Mutational analysis of a minibinder against a Phytoplasma DUF2963 domain-containing protein

A surface of β-strands that mixes aromatic rings with lysine and arginine poses a double chemical problem: a binder must cover the rings without burying unpaired charges. The site on this DUF2963 domain-containing protein from Phytoplasma was such a surface, and the binder was a helical miniprotein of 67 residues. All structures and binding effects described here were predicted by computation, not measured.

Target sequence: MKTIIEKFINNGRKKFIGEYDKETETAIKQIHYQPDGTSIKCVYEYDKNNKKPFKKTYYRSDEKILKSVYEYDKATGKLVKYTYYQFDGKTINFVTEYNKNTGNKVKKTHYQSDGKTIRKITEY

Starting binder sequence: MTEEEYERLRRNLFLTGLLRELMVEKGYESEDVLMVLQPVEELMPEMAKDIELAGKYVIEVEEAADQ

Here is the predicted structure of the unmutated complex.
Amino acid sequence: MKTIIEKFINNGRKKFIGEYDKETETAIKQIHYQPDGTSIKCVYEYDKNNKKPFKKTYYRSDEKILKSVYEYDKATGKLVKYTYYQFDGKTINFVTEYNKNTGNKVKKTHYQSDGKTIRKITEY
Amino acid sequence: MTEEEYERLRRNLFLTGLLRELMVEKGYESEDVLMVLQPVEELMPEMAKDIELAGKYVIEVEEAADQ
Repeated sequence: MKTIIEKFINNGRKKFIGEYDKETETAIKQIHYQPDGTSIKCVYEYDKNNKKPFKKTYYRSDEKILKSVYEYDKATGKLVKYTYYQFDGKTINFVTEYNKNTGNKVKKTHYQSDGKTIRKITEY
Repeated sequence: MTEEEYERLRRNLFLTGLLRELMVEKGYESEDVLMVLQPVEELMPEMAKDIELAGKYVIEVEEAADQ
């Protein structure tokens, strides 16, 4: 059974909205808001088994466009992918990939301004 | 831009540059600064504009180095 929890700051604007599983007392998803109470600052998505975020999405302030995405391995809980977007919030600037067991960088891919053509690849 | 806003911007860019240099000295990449600053932005949302400008500086430095 899912329960919705809302939290507000002193001026009555939203701070975050969380979706929770009542039986496991675990988060499923949290949406955090910018100070204006309407623009999304970030979204956390949780794995039901390990009860940790498997994905965090961050947005540019006042722009409502993508900034970065963190993706975690559900089994180990370690970061496996970091995607950073250009300031248009649509095209990828670079992606860093990590070893799910050690947490060490494995590969970083930088893209050209089109977000599709590889500019360079760094292997670790 | 007010004098106070200019001073804050200048201070922010200086501190970000220092952080980047210290991290690079220890073997991190300049772009790792973006990940270090993310929790700061979460904790201090009123600093979000300043932190995004710092991130832009980091990206511009890295792109210039690739030229």

Each variant was built on and compared with the baseline, the best design up to that point. All mutations were in the binder, whose third and fourth helices supplied most of the contacts.

Glu42Asp shortened a third-helix acid that hydrogen-bonded to target Tyr44 and Tyr58 and lay against the latter. The calculation favored this variant, which became the baseline. Asp42 kept only the Tyr58 hydrogen bond, while binder Glu62 gained a salt bridge to target Lys120 and binder Glu52 loosened its hold. The benefit may have come from a shift of the wider interface.

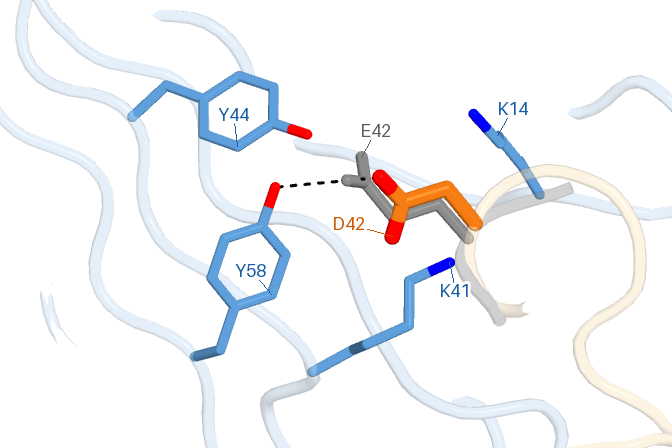
Glu42Asp with target Lys14, Lys41, Tyr44 and Tyr58; close-ups show the old side chain in gray, the new in orange and target residues in blue. Only one of the repeated predictions is pictured each time, with dashes for its possible hydrogen bonds; the text goes by what most predictions agree on, which may be fewer bonds.

Asp32Glu, Glu41His and Glu52Ile were combined. Asp32 and Glu41 had formed salt bridges with target Lys105 and Lys67, respectively, and Glu52 had grazed target Ser61 and Phe87. The variant scored far below the baseline. No reliable binding arrangement emerged; the loss of two negative charges facing a basic surface may have contributed.

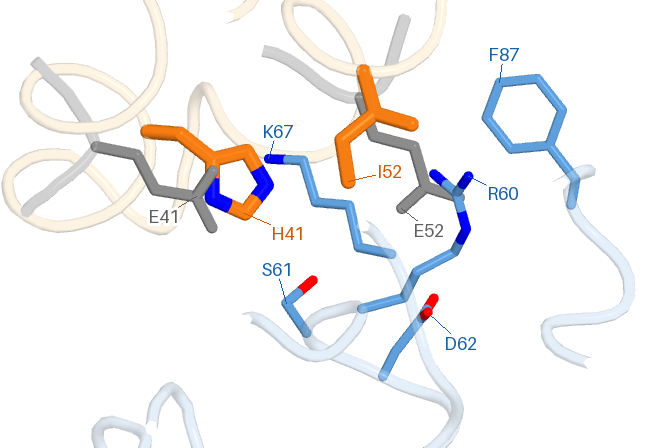
Glu52Ile and Glu41His with target Arg60, Ser61, Asp62, Lys67 and Phe87.

Glu31Trp, Met35Glu and Ala48Gly came next. Glu31 had rested on target Phe94 and His110, with a hydrogen bond to His110 and a salt bridge to Lys108. Met35 had covered target Tyr70 and Tyr82, and Ala48 had brushed target Ser61. The calculation strongly disfavored the set. It could not place the binder with confidence, plausibly because a bulky ring replaced a paired charge while a charge replaced nonpolar packing.

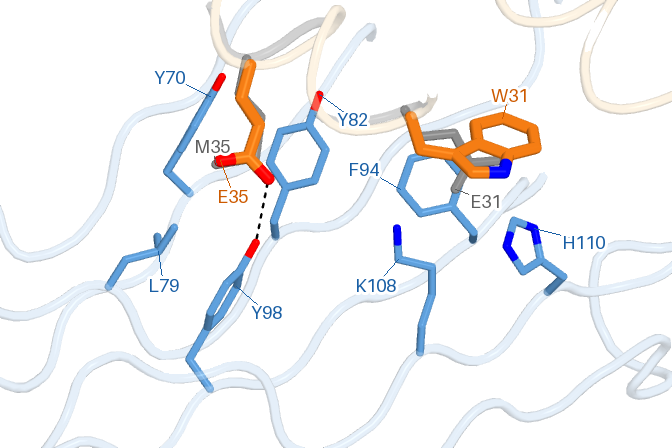
Glu31Trp and Met35Glu with target Tyr70, Tyr82, Phe94, Lys108 and His110.

Val61Ala trimmed a fourth-helix residue with no persistent target contact. The variant was superior by the score and was carried forward. Ala61 also stayed off the target, but binder Glu52 regained contact with target Arg60 and Ser61, binder Ile59 reached target Asn93, and the Glu62 bridge disappeared. A smaller side chain perhaps let the helix settle differently.

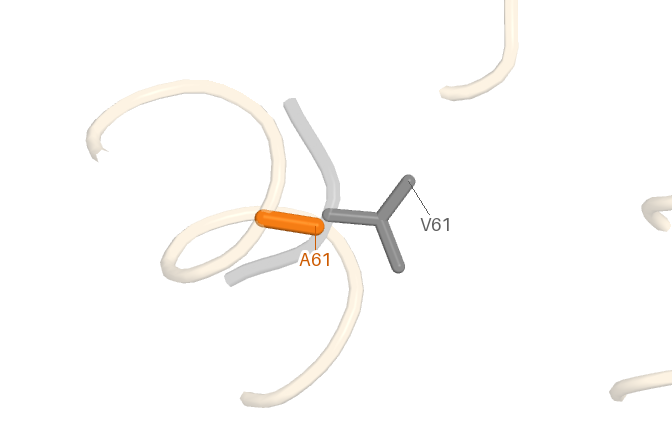
Val61Ala, with no target residue close enough to be drawn.

Gln38His replaced a third-helix amide that leaned on target Tyr58 and hydrogen-bonded to target Lys67. It proved far inferior by the score. His38 retained Tyr58 and added packing and a hydrogen bond with target Tyr70, but lost Lys67. A flexible amide probably suited this spot better than a rigid ring.

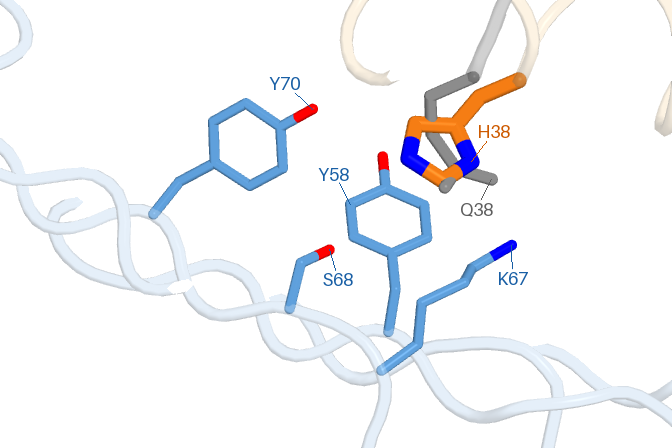
Gln38His with target Tyr58, Lys67, Ser68 and Tyr70.

Glu63Arg reversed the charge of a fourth-helix residue hydrogen-bonded to target Asn93. This variant fell far below the baseline in score. Arg63 only skimmed target Gln86, Asn93 and Arg119, although binder Glu62 gained salt bridges to target Arg119 and Lys120. Exchanging a hydrogen bond for a positive charge near Arg119 may have been costly in this background.

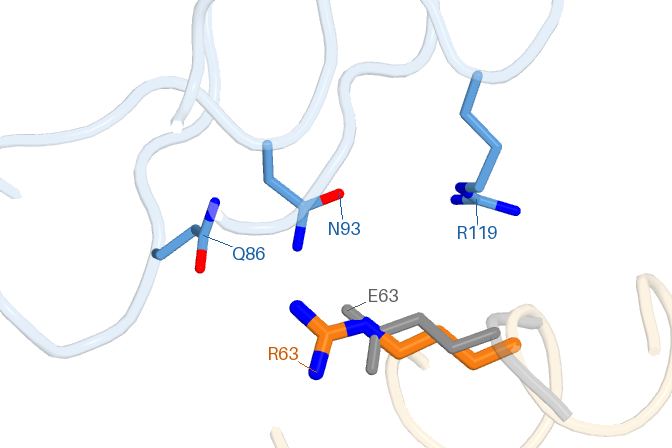
Glu63Arg with target Gln86, Asn93 and Arg119.

Gly55Ala added a methyl group at a fourth-helix position that had no lasting target contact. The change was heavily disfavored by the calculation. Ala55 made no steady contact either, but binder Ile59 left target Tyr84 and binder Glu52 left target Arg60 and Ser61, while the third helix gained contacts. The methyl may have displaced the fourth helix in this sequence.

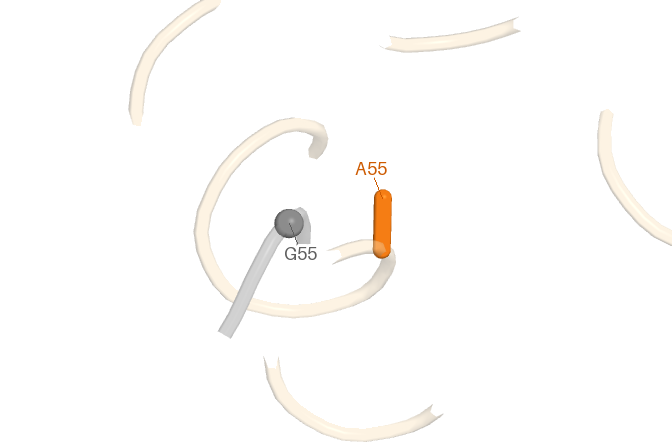
Gly55Ala, with no target residue near enough to appear.

Glu31Arg, Glu41Ser and Glu63Met replaced acids that had engaged target Lys108, Lys67 and Asn93, respectively. Together they scored far below the baseline. The complex had no dependable geometry, consistent with lost charge complementarity, though no single mutation could be blamed.

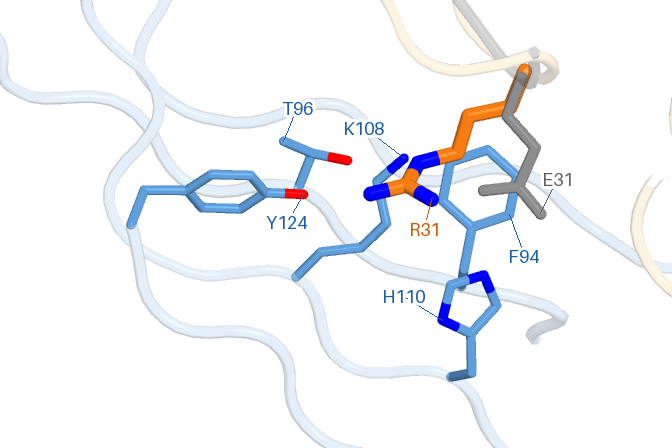
Glu31Arg with target Phe94, Thr96, Lys108, His110 and Tyr124.

Met44Phe altered a loop residue that made no regular contact with the target. The score was essentially unchanged, and the baseline was retained. Phe44 likewise stayed clear of the target, which probably explained the tolerance.

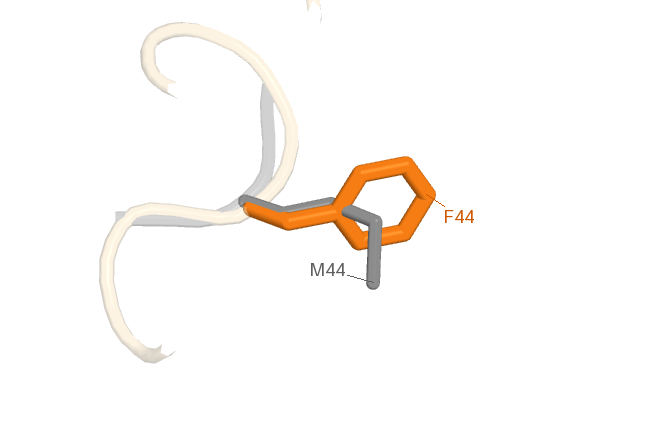
Met44Phe, with no target residue within drawing range.

Leu34Met, Glu62Asp and Asp66Glu each preserved the chemical class of the side chain. Leu34 had sat on target Tyr84 and Phe94, Glu62 had lightly touched target Arg119 and Lys120, and Asp66 had formed salt bridges with both. By the score, the variant was greatly inferior. Met34 lost Phe94 and Asp62 had no steady partner, whereas Glu66 kept its bridges. Side-chain shape and reach therefore appeared to matter alongside charge.

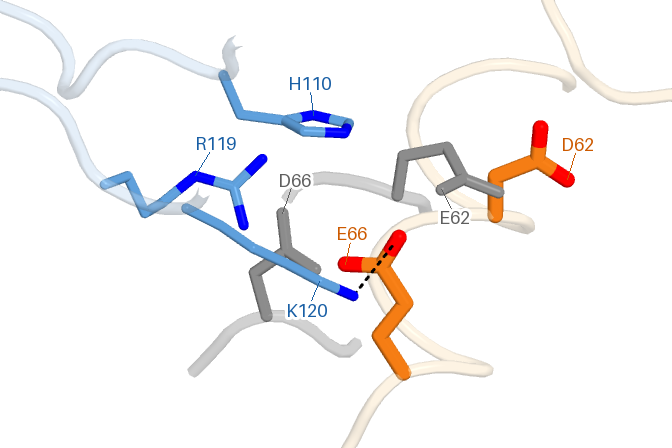
Asp66Glu and Glu62Asp with target His110, Arg119 and Lys120.

Leu34Ile, Gln38Tyr and Asp66Glu changed residues that had contacted the target at Tyr84 and Phe94, at Tyr58 and Lys67, and at Arg119 and Lys120, respectively. The calculation disfavored them by a wide margin. The binder's position became uncertain, possibly because earlier branching at 34 and a large ring at 38 fitted the aromatic surface poorly.

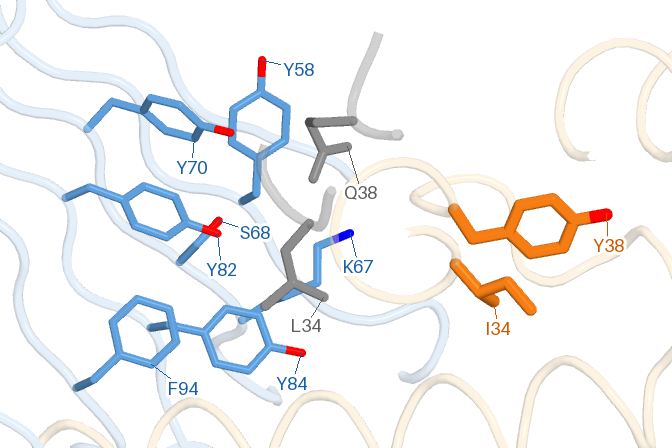
Gln38Tyr and Leu34Ile with target Tyr58, Lys67, Tyr70, Tyr84 and Phe94.

Glu29Asp and Leu34Pro were joined with Glu63Arg. Glu29, in a loop, had bridged target Lys105 and Lys108 and both packed against and hydrogen-bonded to target Tyr124; Leu34 and Glu63 had the partners described above. The variant scored far lower than the baseline. Asp29 held only Lys108, Pro34 lost Phe94, and Arg63 kept the Asn93 hydrogen bond but lay against the like-charged Arg119. Proline may also have strained the third helix.

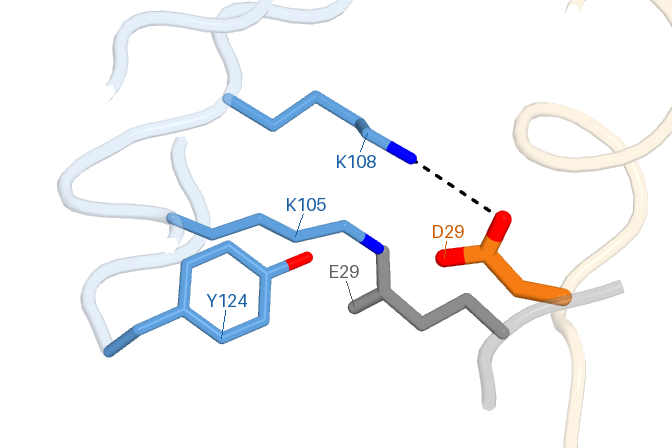
Glu29Asp with target Lys105, Lys108 and Tyr124.

Glu52Tyr replaced a fourth-helix acid that lay against target Arg60 and hydrogen-bonded to the side chain and backbone of target Ser61. The result was far inferior by the score. No trustworthy complex was obtained, suggesting that this polar loop accommodated a carboxylate better than a bulky ring.

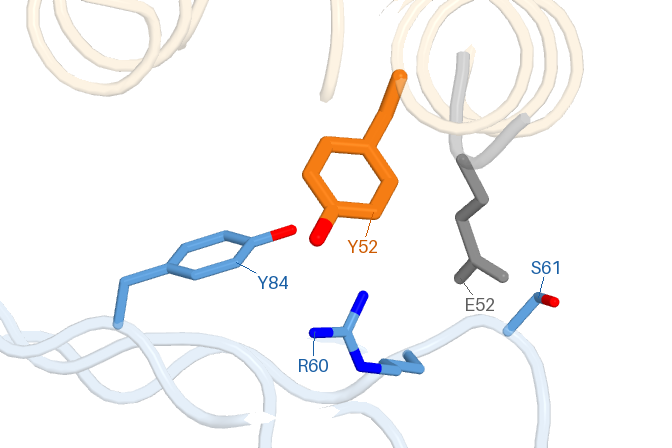
Glu52Tyr with target Arg60, Ser61 and Tyr84.

Thr16Val, Glu29Asp and Gln38Asp were made together. Thr16, in the second helix, had no stable target contact; Glu29 had held target Lys105, Lys108 and Tyr124, and Gln38 target Tyr58 and Lys67. This variant scored below the baseline. Yet Asp29 kept all its partners, and Asp38 formed a salt bridge with Lys67 and hydrogen bonds with target Ser68 and Tyr70. Apart from small packing losses along the fourth helix, the contacts offered no explanation.

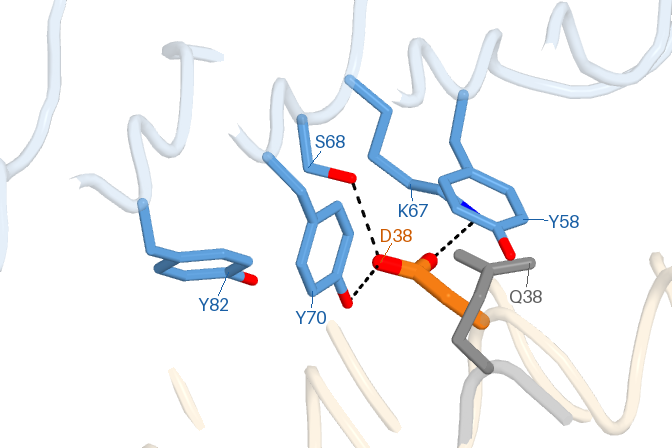
Gln38Asp with target Tyr58, Lys67, Ser68, Tyr70 and Tyr82.

Glu62Tyr exchanged an acid in marginal contact with target Arg119 and Lys120 for an aromatic residue. The calculation disfavored it. Tyr62 found no steady partner, and binder Ile59 lost target Tyr84. A negative charge near this basic cluster may have helped even without a fixed salt bridge.

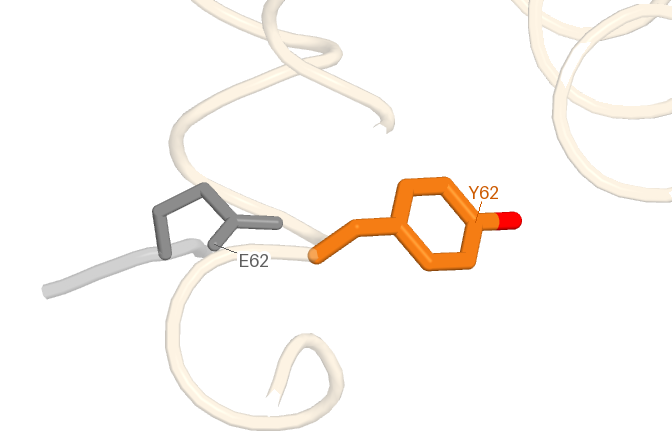
Glu62Tyr, with no target residue close enough to be shown.

Leu13Pro, in the second helix, was combined with Gly55Ala and Glu63Arg. Neither Leu13 nor Gly55 had steadily touched the target, and Glu63 had hydrogen-bonded to target Asn93. The variant scored above the baseline and replaced it. Pro13 remained off the target, Ala55 grazed target Tyr84 and Phe87, and Arg63 sat near the like-charged Arg119. Binder Ser30 gained a hydrogen bond to target Lys108, and binder Glu31 moved from target His110 toward Tyr82 and Thr96. Because Gly55Ala and Glu63Arg had each been strongly disfavored alone, their effects seemed to depend on context, perhaps through a reseating of the helices. Leu13Pro was never tested alone and could not be given the credit.

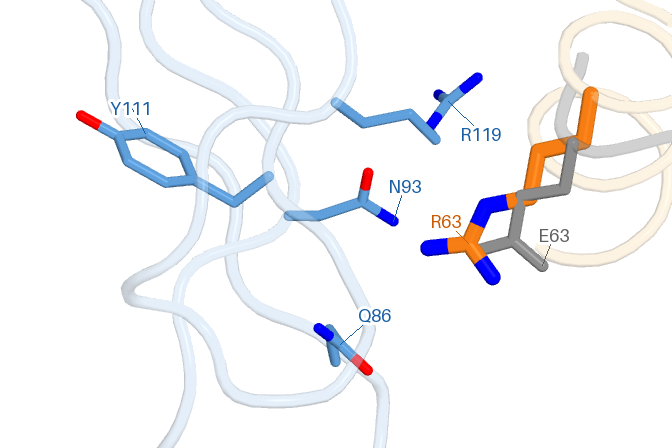
Glu63Arg with target Gln86, Asn93, Tyr111 and Arg119.

Glu29Asp, Glu41Lys and Ala55Ile were then introduced. Glu29 had engaged target Lys105, Lys108 and Tyr124, Glu41 had paired with target Lys67, and Ala55 had just reached target Tyr84 and Phe87. The calculation strongly disfavored the combination. Asp29 retained only Lys108, and neither Lys41 nor Ile55 held a target contact. Charge reversal opposite Lys67 was one likely cost.

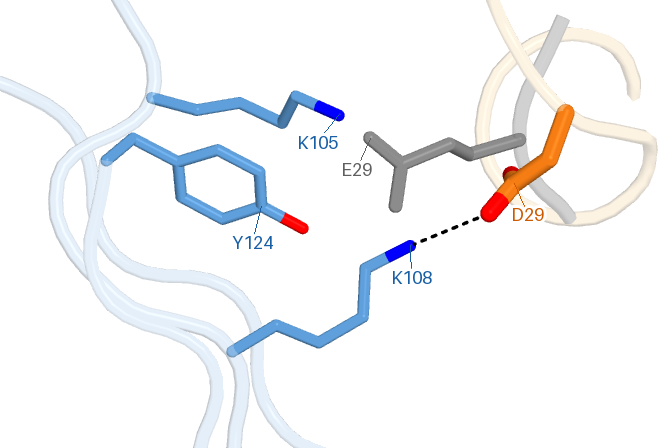
Glu29Asp with target Lys105, Lys108 and Tyr124.

Glu29Ser, Asp32Asn and Asp42Ser neutralized acids that had formed salt bridges with the target: Glu29 with Lys105 and Lys108, Asp32 with Lys105, and Asp42 with Lys41. The variant scored far below the baseline. It had no well-defined binding mode, presumably because so much charge pairing was removed at once.

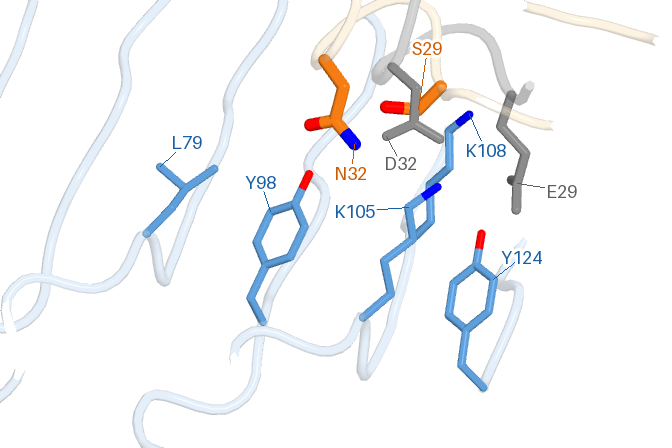
Glu29Ser and Asp32Asn with target Leu79, Tyr98, Lys105, Lys108 and Tyr124.

The best design overall carried Leu13Pro, Glu42Asp, Gly55Ala, Val61Ala and Glu63Arg. It scored far above the starting design, and its interface was predicted with confidence.

Final binder sequence: MTEEEYERLRRNPFLTGLLRELMVEKGYESEDVLMVLQPVEDLMPEMAKDIELAAKYVIEAERAADQ

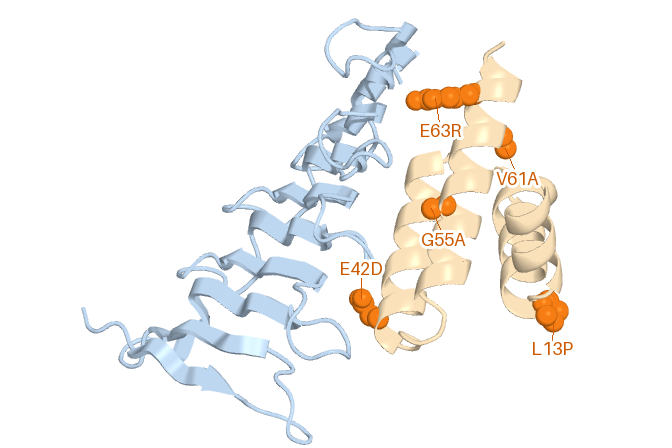
The final complex, with the target in pale blue, the binder in pale orange and side chains that differ from the start as orange spheres.

Overall, the predictions favored nonpolar packing on the target's aromatic rings, bordered by acids facing its basic residues. The packing came from binder Leu34 on target Tyr84 and Phe94, Met35 on Tyr70, Leu79 and Tyr82, and Ile59 on Tyr84. Among the binder's acids, Glu29, Glu31 and Asp32 served target Lys105 and Lys108, Glu41 served Lys67, Asp42 served Lys41, Glu62 served Lys108, and Asp66 served Arg119 and Lys120. Many of these positions were changed only in groups, and Ile59 not at all, so their individual weight remained uncertain.

The calculation also preferred glutamine at binder position 38, glutamate at 52 and a small residue at 61. It argued against removing or reversing several interface acids together, substituting Leu34, or placing rings at 38, 52 or 62, even where a ring added contacts. Ala55 and Arg63 were favored only together with Pro13 and should not be assumed to improve predicted binding separately.